Target: peroxiredoxin from Pyrobaculum.

Target sequence: MAKVAVVVVSDDEKFDLALMFAYRSYINKRFSDLKVLFFGPSQRRLAKLEGENLKILSELVQAGVVDSACVRYAENWGLSEEITKRGVRLASFGERLAALLNDGYYTITF

Starting minibinder: NHHSSEEEKRRKMISEHIEVKEEILPYLKELLKELKEESKNGGIDLDKLIAALYSQINSTRSIISALKSLQ

Folding the sequences together gives this model.
């Protein structure tokens, strides 16, 4: 079973697909490890997340599945407070992605 | 020679990427089946979500095909 990193870039329907894919993969133990990283436009939607998708995100955060959101994008668009309120740490996307790739993770991007 | 060792590393990396993408692909297809069933049973319009998932599945297939062509 692979180690998988779900990279969420899109702020449209693919954001919802990414959360659905990640949640079902986590619940069903599909991979030996699972991480979720938010980068770019998806962070605008992450900062406004509500309802069922927020509940799903919160469960993934509490399980240690959500790795990070990009600190530079969050700062540039004023999203840092809303993202961290939702339990998502801010980190260098490039450094986190490189660390995961070096640790044998494979990506799927939404 | 130099090329032989590096070519073995390259082929192993490509093979591993193919294996992982082939492991992921059925899970995307399973999600597609579930969304189509939910749309039928619930009377909910999920057309945009389903179209985006077809796009994701097709992209994954294209990546697998491209990787296999490098072997």

All structures and binding effects here were predicted by computation, and none was measured.

## Design 1

Carrying E16T+E30A+L35F+S55L, the binder was predicted to bind far worse than the starting design, which remained the lead. On binder helix 1, E16 had hydrogen-bonded to target Y106, E30 had formed a salt bridge with target R30, and L35 had rested against target M20. The variant could not be placed reliably, so lost polar contacts and added bulk both remained possible causes.

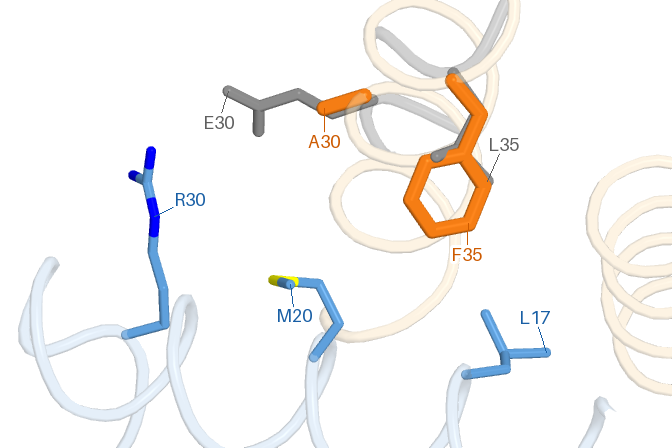
L35F and E30A near target L17, M20 and R30, with old side chains gray, new ones orange and target residues blue. In every panel, a dashed line is a polar contact in that particular model; a bond that most other predictions lack is treated as absent in the text.

## Design 2

The predicted effect of E16K+E19K+K21T+A52L was much weaker binding. Binder E16 and K21 had hydrogen-bonded to target Y106 and the T107 backbone, respectively, while the small binder A52 had grazed target E13, K14 and L17. No dependable bound structure emerged to show which change mattered.

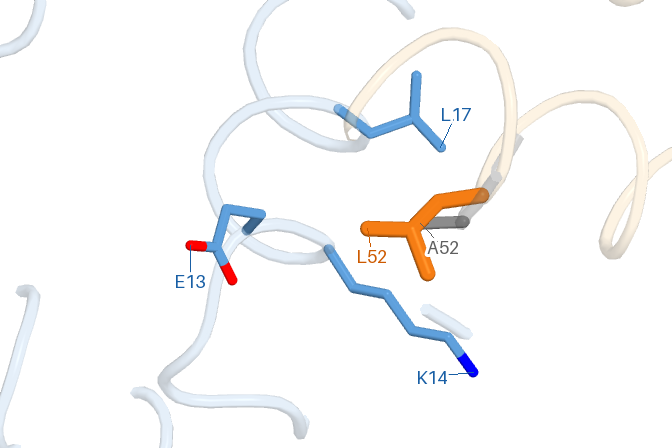
A52L beside target E13, K14 and L17.

## Design 3

Where M13R+L31M+N58Q+S59E was introduced, modelled affinity climbed, and this became the current lead. Binder M31 kept leucine's contacts with target M20 and R24 and also reached F21, perhaps because methionine is longer and more flexible. On helix 2, E59 approached target K14, and Q56 gained a hydrogen bond to that lysine, though L49 lost contact with target M20. Binder R13 only brushed target Y106, and Q58 made no lasting contact. No single mutation could be credited.

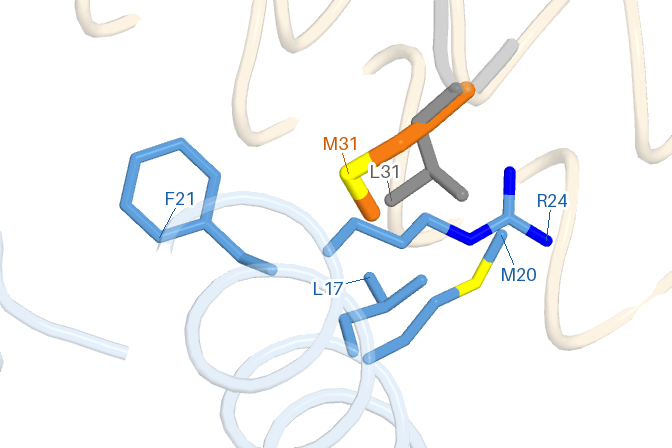
L31M among target L17, M20, F21 and R24.

## Design 4

One change was made to the binder: E59N. The predicted outcome was a decline in binding. The shorter, neutral asparagine lost touch with target K14, and the hydrogen bond from binder Q56 to K14 also disappeared. This suggested that the glutamate's negative charge helped hold the lysine in place. E59 was kept.

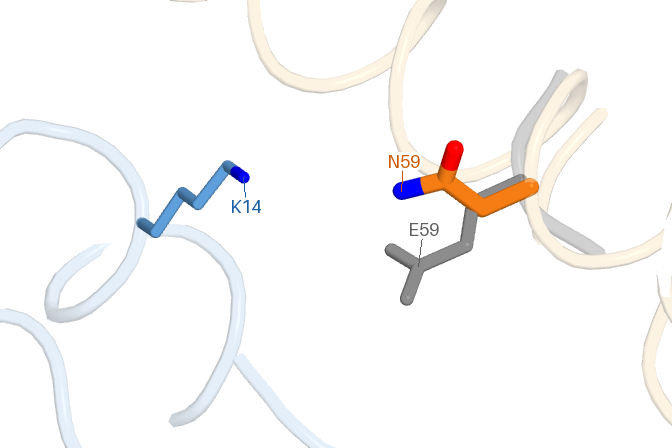
E59N near target K14.

## Design 5

All told, the E23F+L35W+K48H+A52D variant was expected to bind far more weakly. Binder E23, L35 and K48 had lain against target F31, M20 and E13, respectively. Aspartate at binder position 52 may have repelled target E13, and the aromatics may have been too large, but the modelled complex was too uncertain to tell.

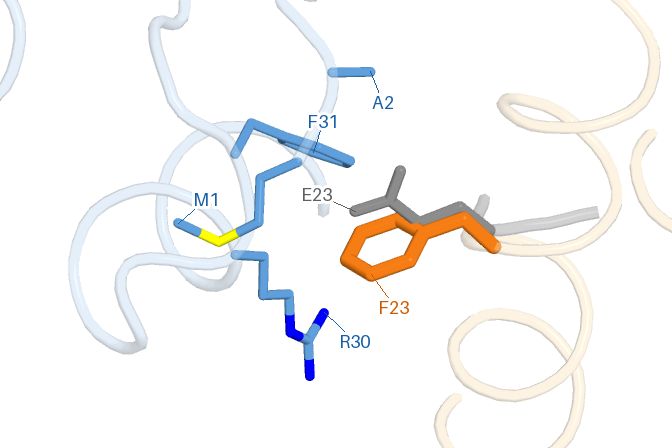
E23F, laid onto the earlier design's pose, near target M1, A2, R30 and F31.

## Design 6

Following E34D+L53R+Q56N+E59V, predicted binding was sharply reduced. The mutations shortened two binder side chains: E34, which had paired with target R24, and Q56, which had engaged target K14, T109 and F110. They also put a charge where binder L53 had met the hydrophobic target L17 and removed the acid near K14. Any of these could have hurt, and the new contacts could not be established.

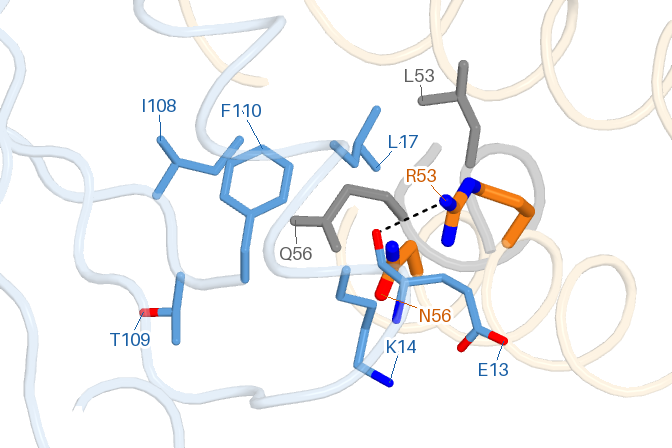
Q56N and L53R with target K14, L17, T109 and F110.

## Design 7

Carrying G42Q, the binder was predicted to bind better than the current lead and replaced it. Position 42, at the end of helix 1, made no persistent target contact before or after, so contacts did not explain the gain. Replacing a flexible glycine may have steadied the helix.

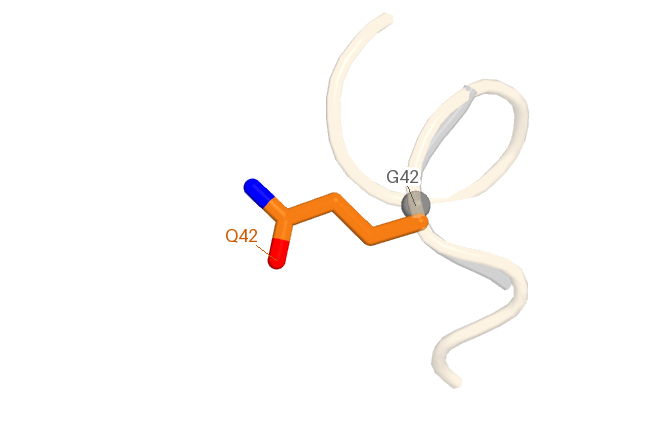
G42Q, with no target residue close enough to draw.

## Design 8

The computed effect of R13M+E16Q+Q56E+E59S was that binding became much weaker. Binder E56 still lay against target F110 but lacked glutamine's hydrogen bonds to target K14 and the T109 backbone. A carboxylate cannot donate a hydrogen bond as an amide can, which may explain the latter loss. Binder S59 gave up the salt bridge that E59 had by then formed with K14, and Q16 only skimmed target Y106, where E16 had made a hydrogen bond. These polar losses plausibly added up.

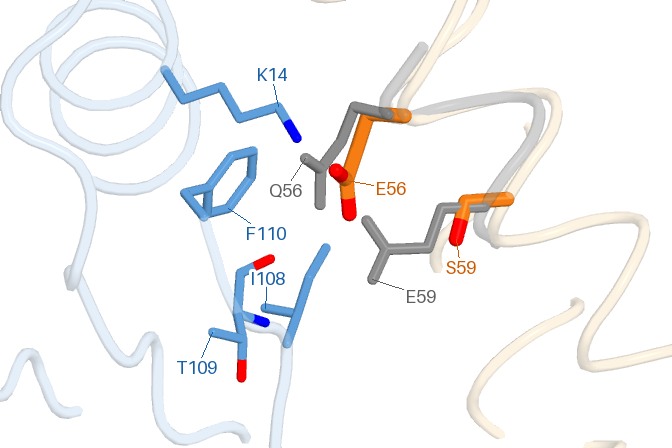
Q56E and E59S with target K14, I108, T109 and F110.

## Design 9

Where H3F+E22K+P26A+Q71L was introduced, predicted affinity rose, and all four mutations entered the current lead. None of these positions touched the target steadily. Elsewhere, binder S55 gained a hydrogen bond to target K14, while binder E23 eased away from target F31. Removing a proline from the middle of helix 1 may have regularized the helix, but P26A was not tested alone.

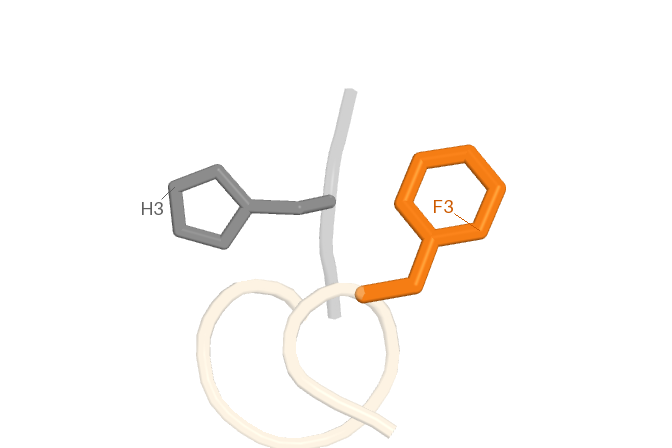
H3F, with no target residue within drawing range.

## Design 10

The binder was changed by E23K+I24V+L35D+K48Y. The outcome was a steep decline in predicted binding. The smaller binder V24 retained target F21 and I108 but lost F31, and binder D35 no longer met target M20. Binder Y48 kept the contact with target E13, while K23 lost a marginal one with F31. Exchanging a hydrophobic contact for a charge at position 35 was a plausible contributor.

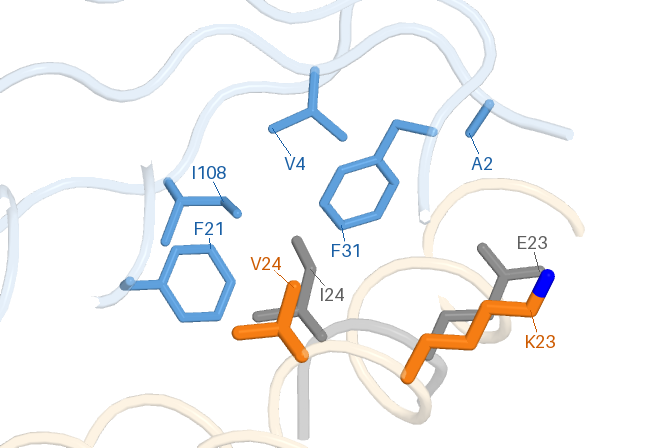
I24V and E23K near target A2, V4, F21, F31 and I108.

## Design 11

All told, the V20I+Y27F+L53V+L71Q variant bound more weakly in the prediction. Binder F27 kept target R30 but traded F31 for F21, R24 and S25. Binder I20 and V53 retained their predecessors' partners, and position 71 stayed out of contact. The contacts offered no clear cause, and the wider reach of F27 did not come with an overall gain.

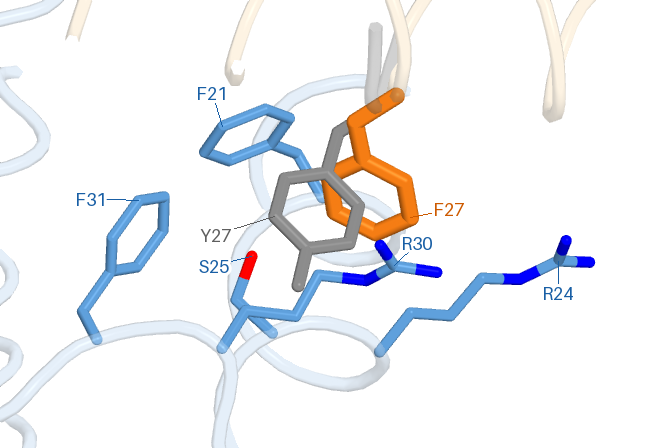
Y27F among target F21, R24, S25, R30 and F31.

## Design 12

Following I24A+Y27D+E37D+Q56A, modelled binding was greatly reduced. Binder A24 held on to target F21 but lost F31 and I108, and binder A56 lost every contact the glutamine had made. Binder D27 formed a salt bridge with target R30 but left F31. Even with new polar contacts from binder E16 and E30, the gains apparently could not offset trimming two well-engaged side chains.

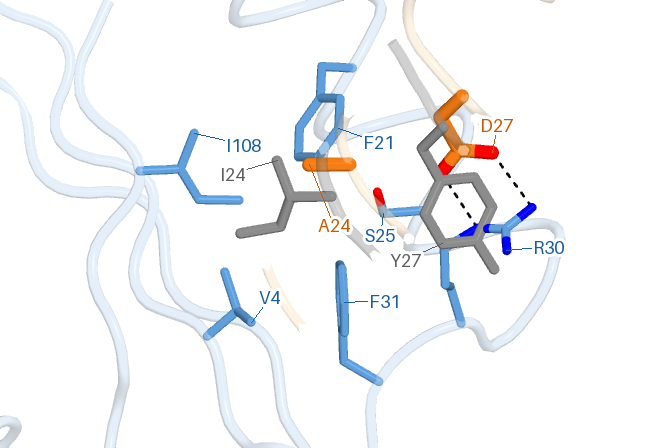
Y27D and I24A near target F21, R30, F31 and I108.

## Design 13

Carrying R13Q+K21T+I24V+L28F, the binder was predicted to bind about like the current lead, which was retained. Binder T21 lost the hydrogen bond to the target T107 backbone, but binder F28 added target F110 to its F21 contact, and binder Q13 and E16 gained hydrogen bonds to target Y106. Gains and losses may have cancelled. Binder V24 kept target F21, F31 and I108 here, so valine's loss of F31 in design 10 seemed to depend on context.

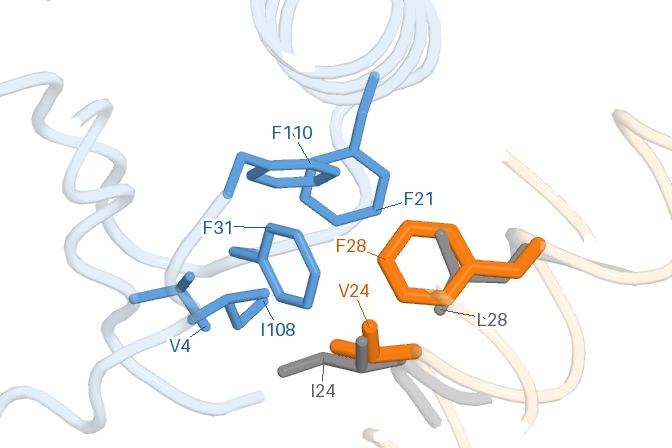
I24V and L28F with target V4, F21, F31, I108 and F110.

## Design 14

The expected effect of V20M+L28N+M31Q+S55A was far weaker binding. Binder L28 and M31 had both contacted target F21, with M31 also covering target M20, and polar amides probably suited that hydrophobic patch poorly. S55A also removed the hydroxyl that had bonded to target K14. Without a trustworthy complex, these explanations stayed tentative.

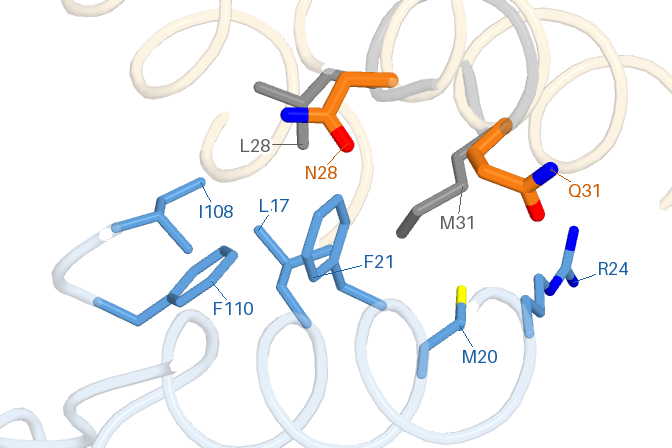
M31Q and L28N, laid onto the earlier design's pose, near target M20, F21, I108 and F110.

## Design 15

Where S55D was made, predicted affinity was roughly preserved, and the current lead kept its serine. Binder D55 only grazed target K14, and the hydrogen bonds to that lysine from binder positions 55 and 56 both vanished. Attraction between the new acid and the lysine may have compensated, or those bonds may have contributed little.

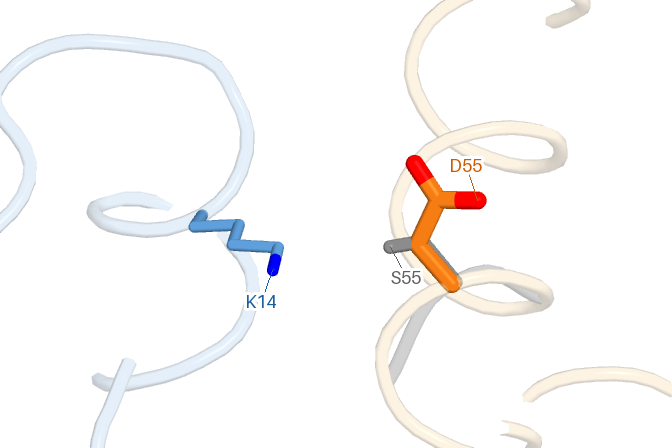
S55D beside target K14.

## Design 16

A single mutation was made: A52L. The computed outcome was a decline in binding. The leucine pressed against target E13 and K14, which alanine had only brushed, while binder S55, Q56 and E59 all lost their polar links to K14. The extra bulk probably displaced the lysine, and a new salt bridge from binder E38 to target R24 did not make up for it.

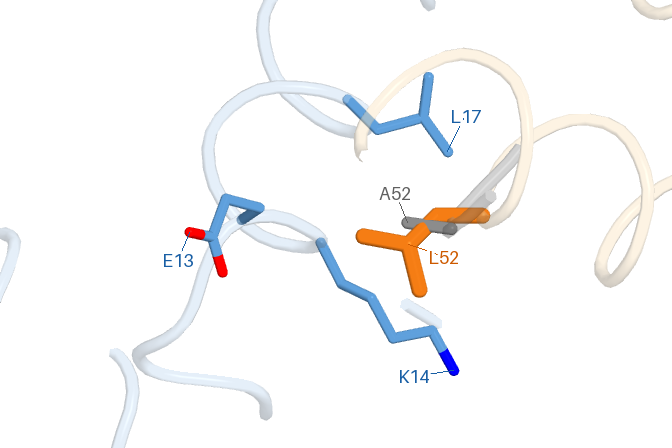
A52L with target E13, K14 and L17.

## Design 17

All told, the H17F+M31V+L35F+A52L variant was predicted to bind much more weakly. Binder H17 had leaned on target Y106, while binder M31 and L35 had shared target M20. The set included A52L, already unfavorable alone, but no credible binding geometry was found to show what the other mutations added.

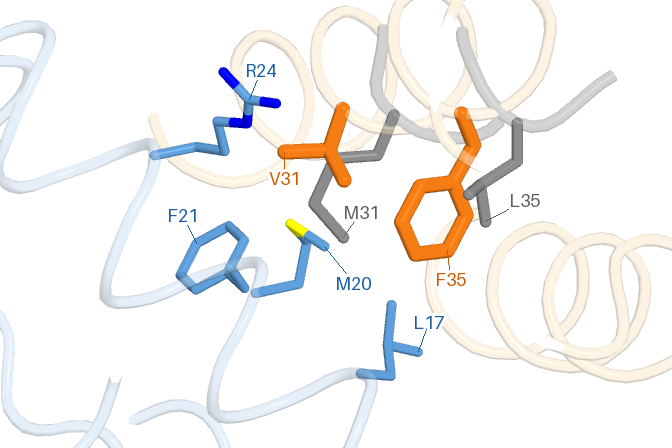
M31V and L35F near target L17, M20, F21 and R24.

## Design 18

Following V20F+E34W+A52W+S55D, predicted binding was heavily reduced. Large aromatics replaced binder V20, which had fitted against target A2 and Y106, binder E34, the salt-bridge partner of target R24, and the small binder A52. Since S55D alone had been tolerated, crowding and the lost charge pair seemed likelier causes, although the variant's placement was unresolved.

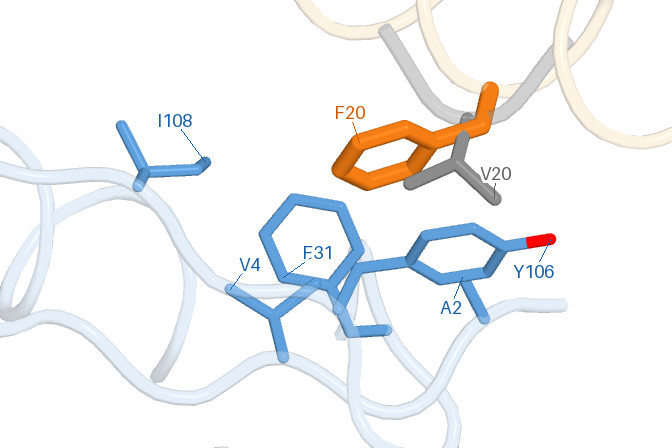
V20F among target A2, V4, F31, Y106 and I108.

## Final design

Design 9 was the best overall, carrying H3F+M13R+E22K+P26A+L31M+G42Q+N58Q+S59E+Q71L. It was predicted to bind far better than the start, with a confidently modelled interface.

Final sequence: NHFSSEEEKRRKRISEHIEVKKEILAYLKEMLKELKEESKNQGIDLDKLIAALYSQIQETRSIISALKSLL

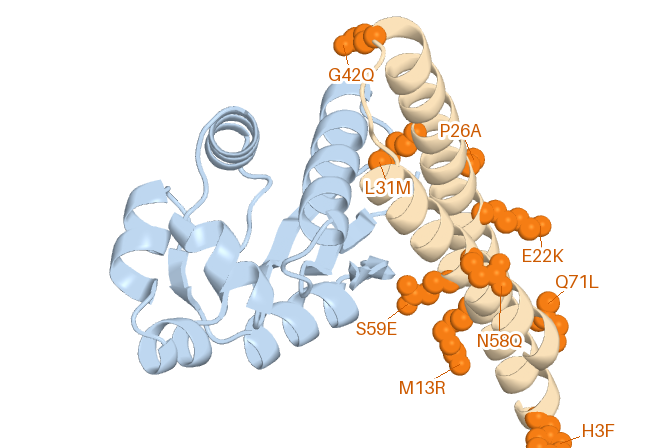
The final complex, with the target pale blue, the binder pale orange and side chains that differ from the start as orange spheres.

## What the predictions favored

The predictions favored a continuous hydrophobic face on binder helix 1: V20 against target A2 and Y106, I24 against F21, F31 and I108, Y27 against R30 and F31, and L28, M31 and L35 across target F21 and M20. Flanking it, binder H17 met target Y106, K21 bonded to the target T107 backbone, and E34 paired with target R24. Threonine at 21, valine at 24 and phenylalanine at 28 were tolerated in one combination.

On helix 2, the favored design had leucines 49 and 53 against target L17, and glutamine 56 reaching the target T109 backbone and F110. Target K14 was best accommodated by a small residue at binder position 52, serine or aspartate at 55, and glutamate at 59. Helix-friendly residues away from the interface also appeared useful, most clearly glutamine at 42.

Single mutations argued against bulk at 52 and against losing the acid at 59. Less directly, the combined mutations argued against polar or charged residues on the hydrophobic face, aromatics at 20 or 35, and replacing Q56.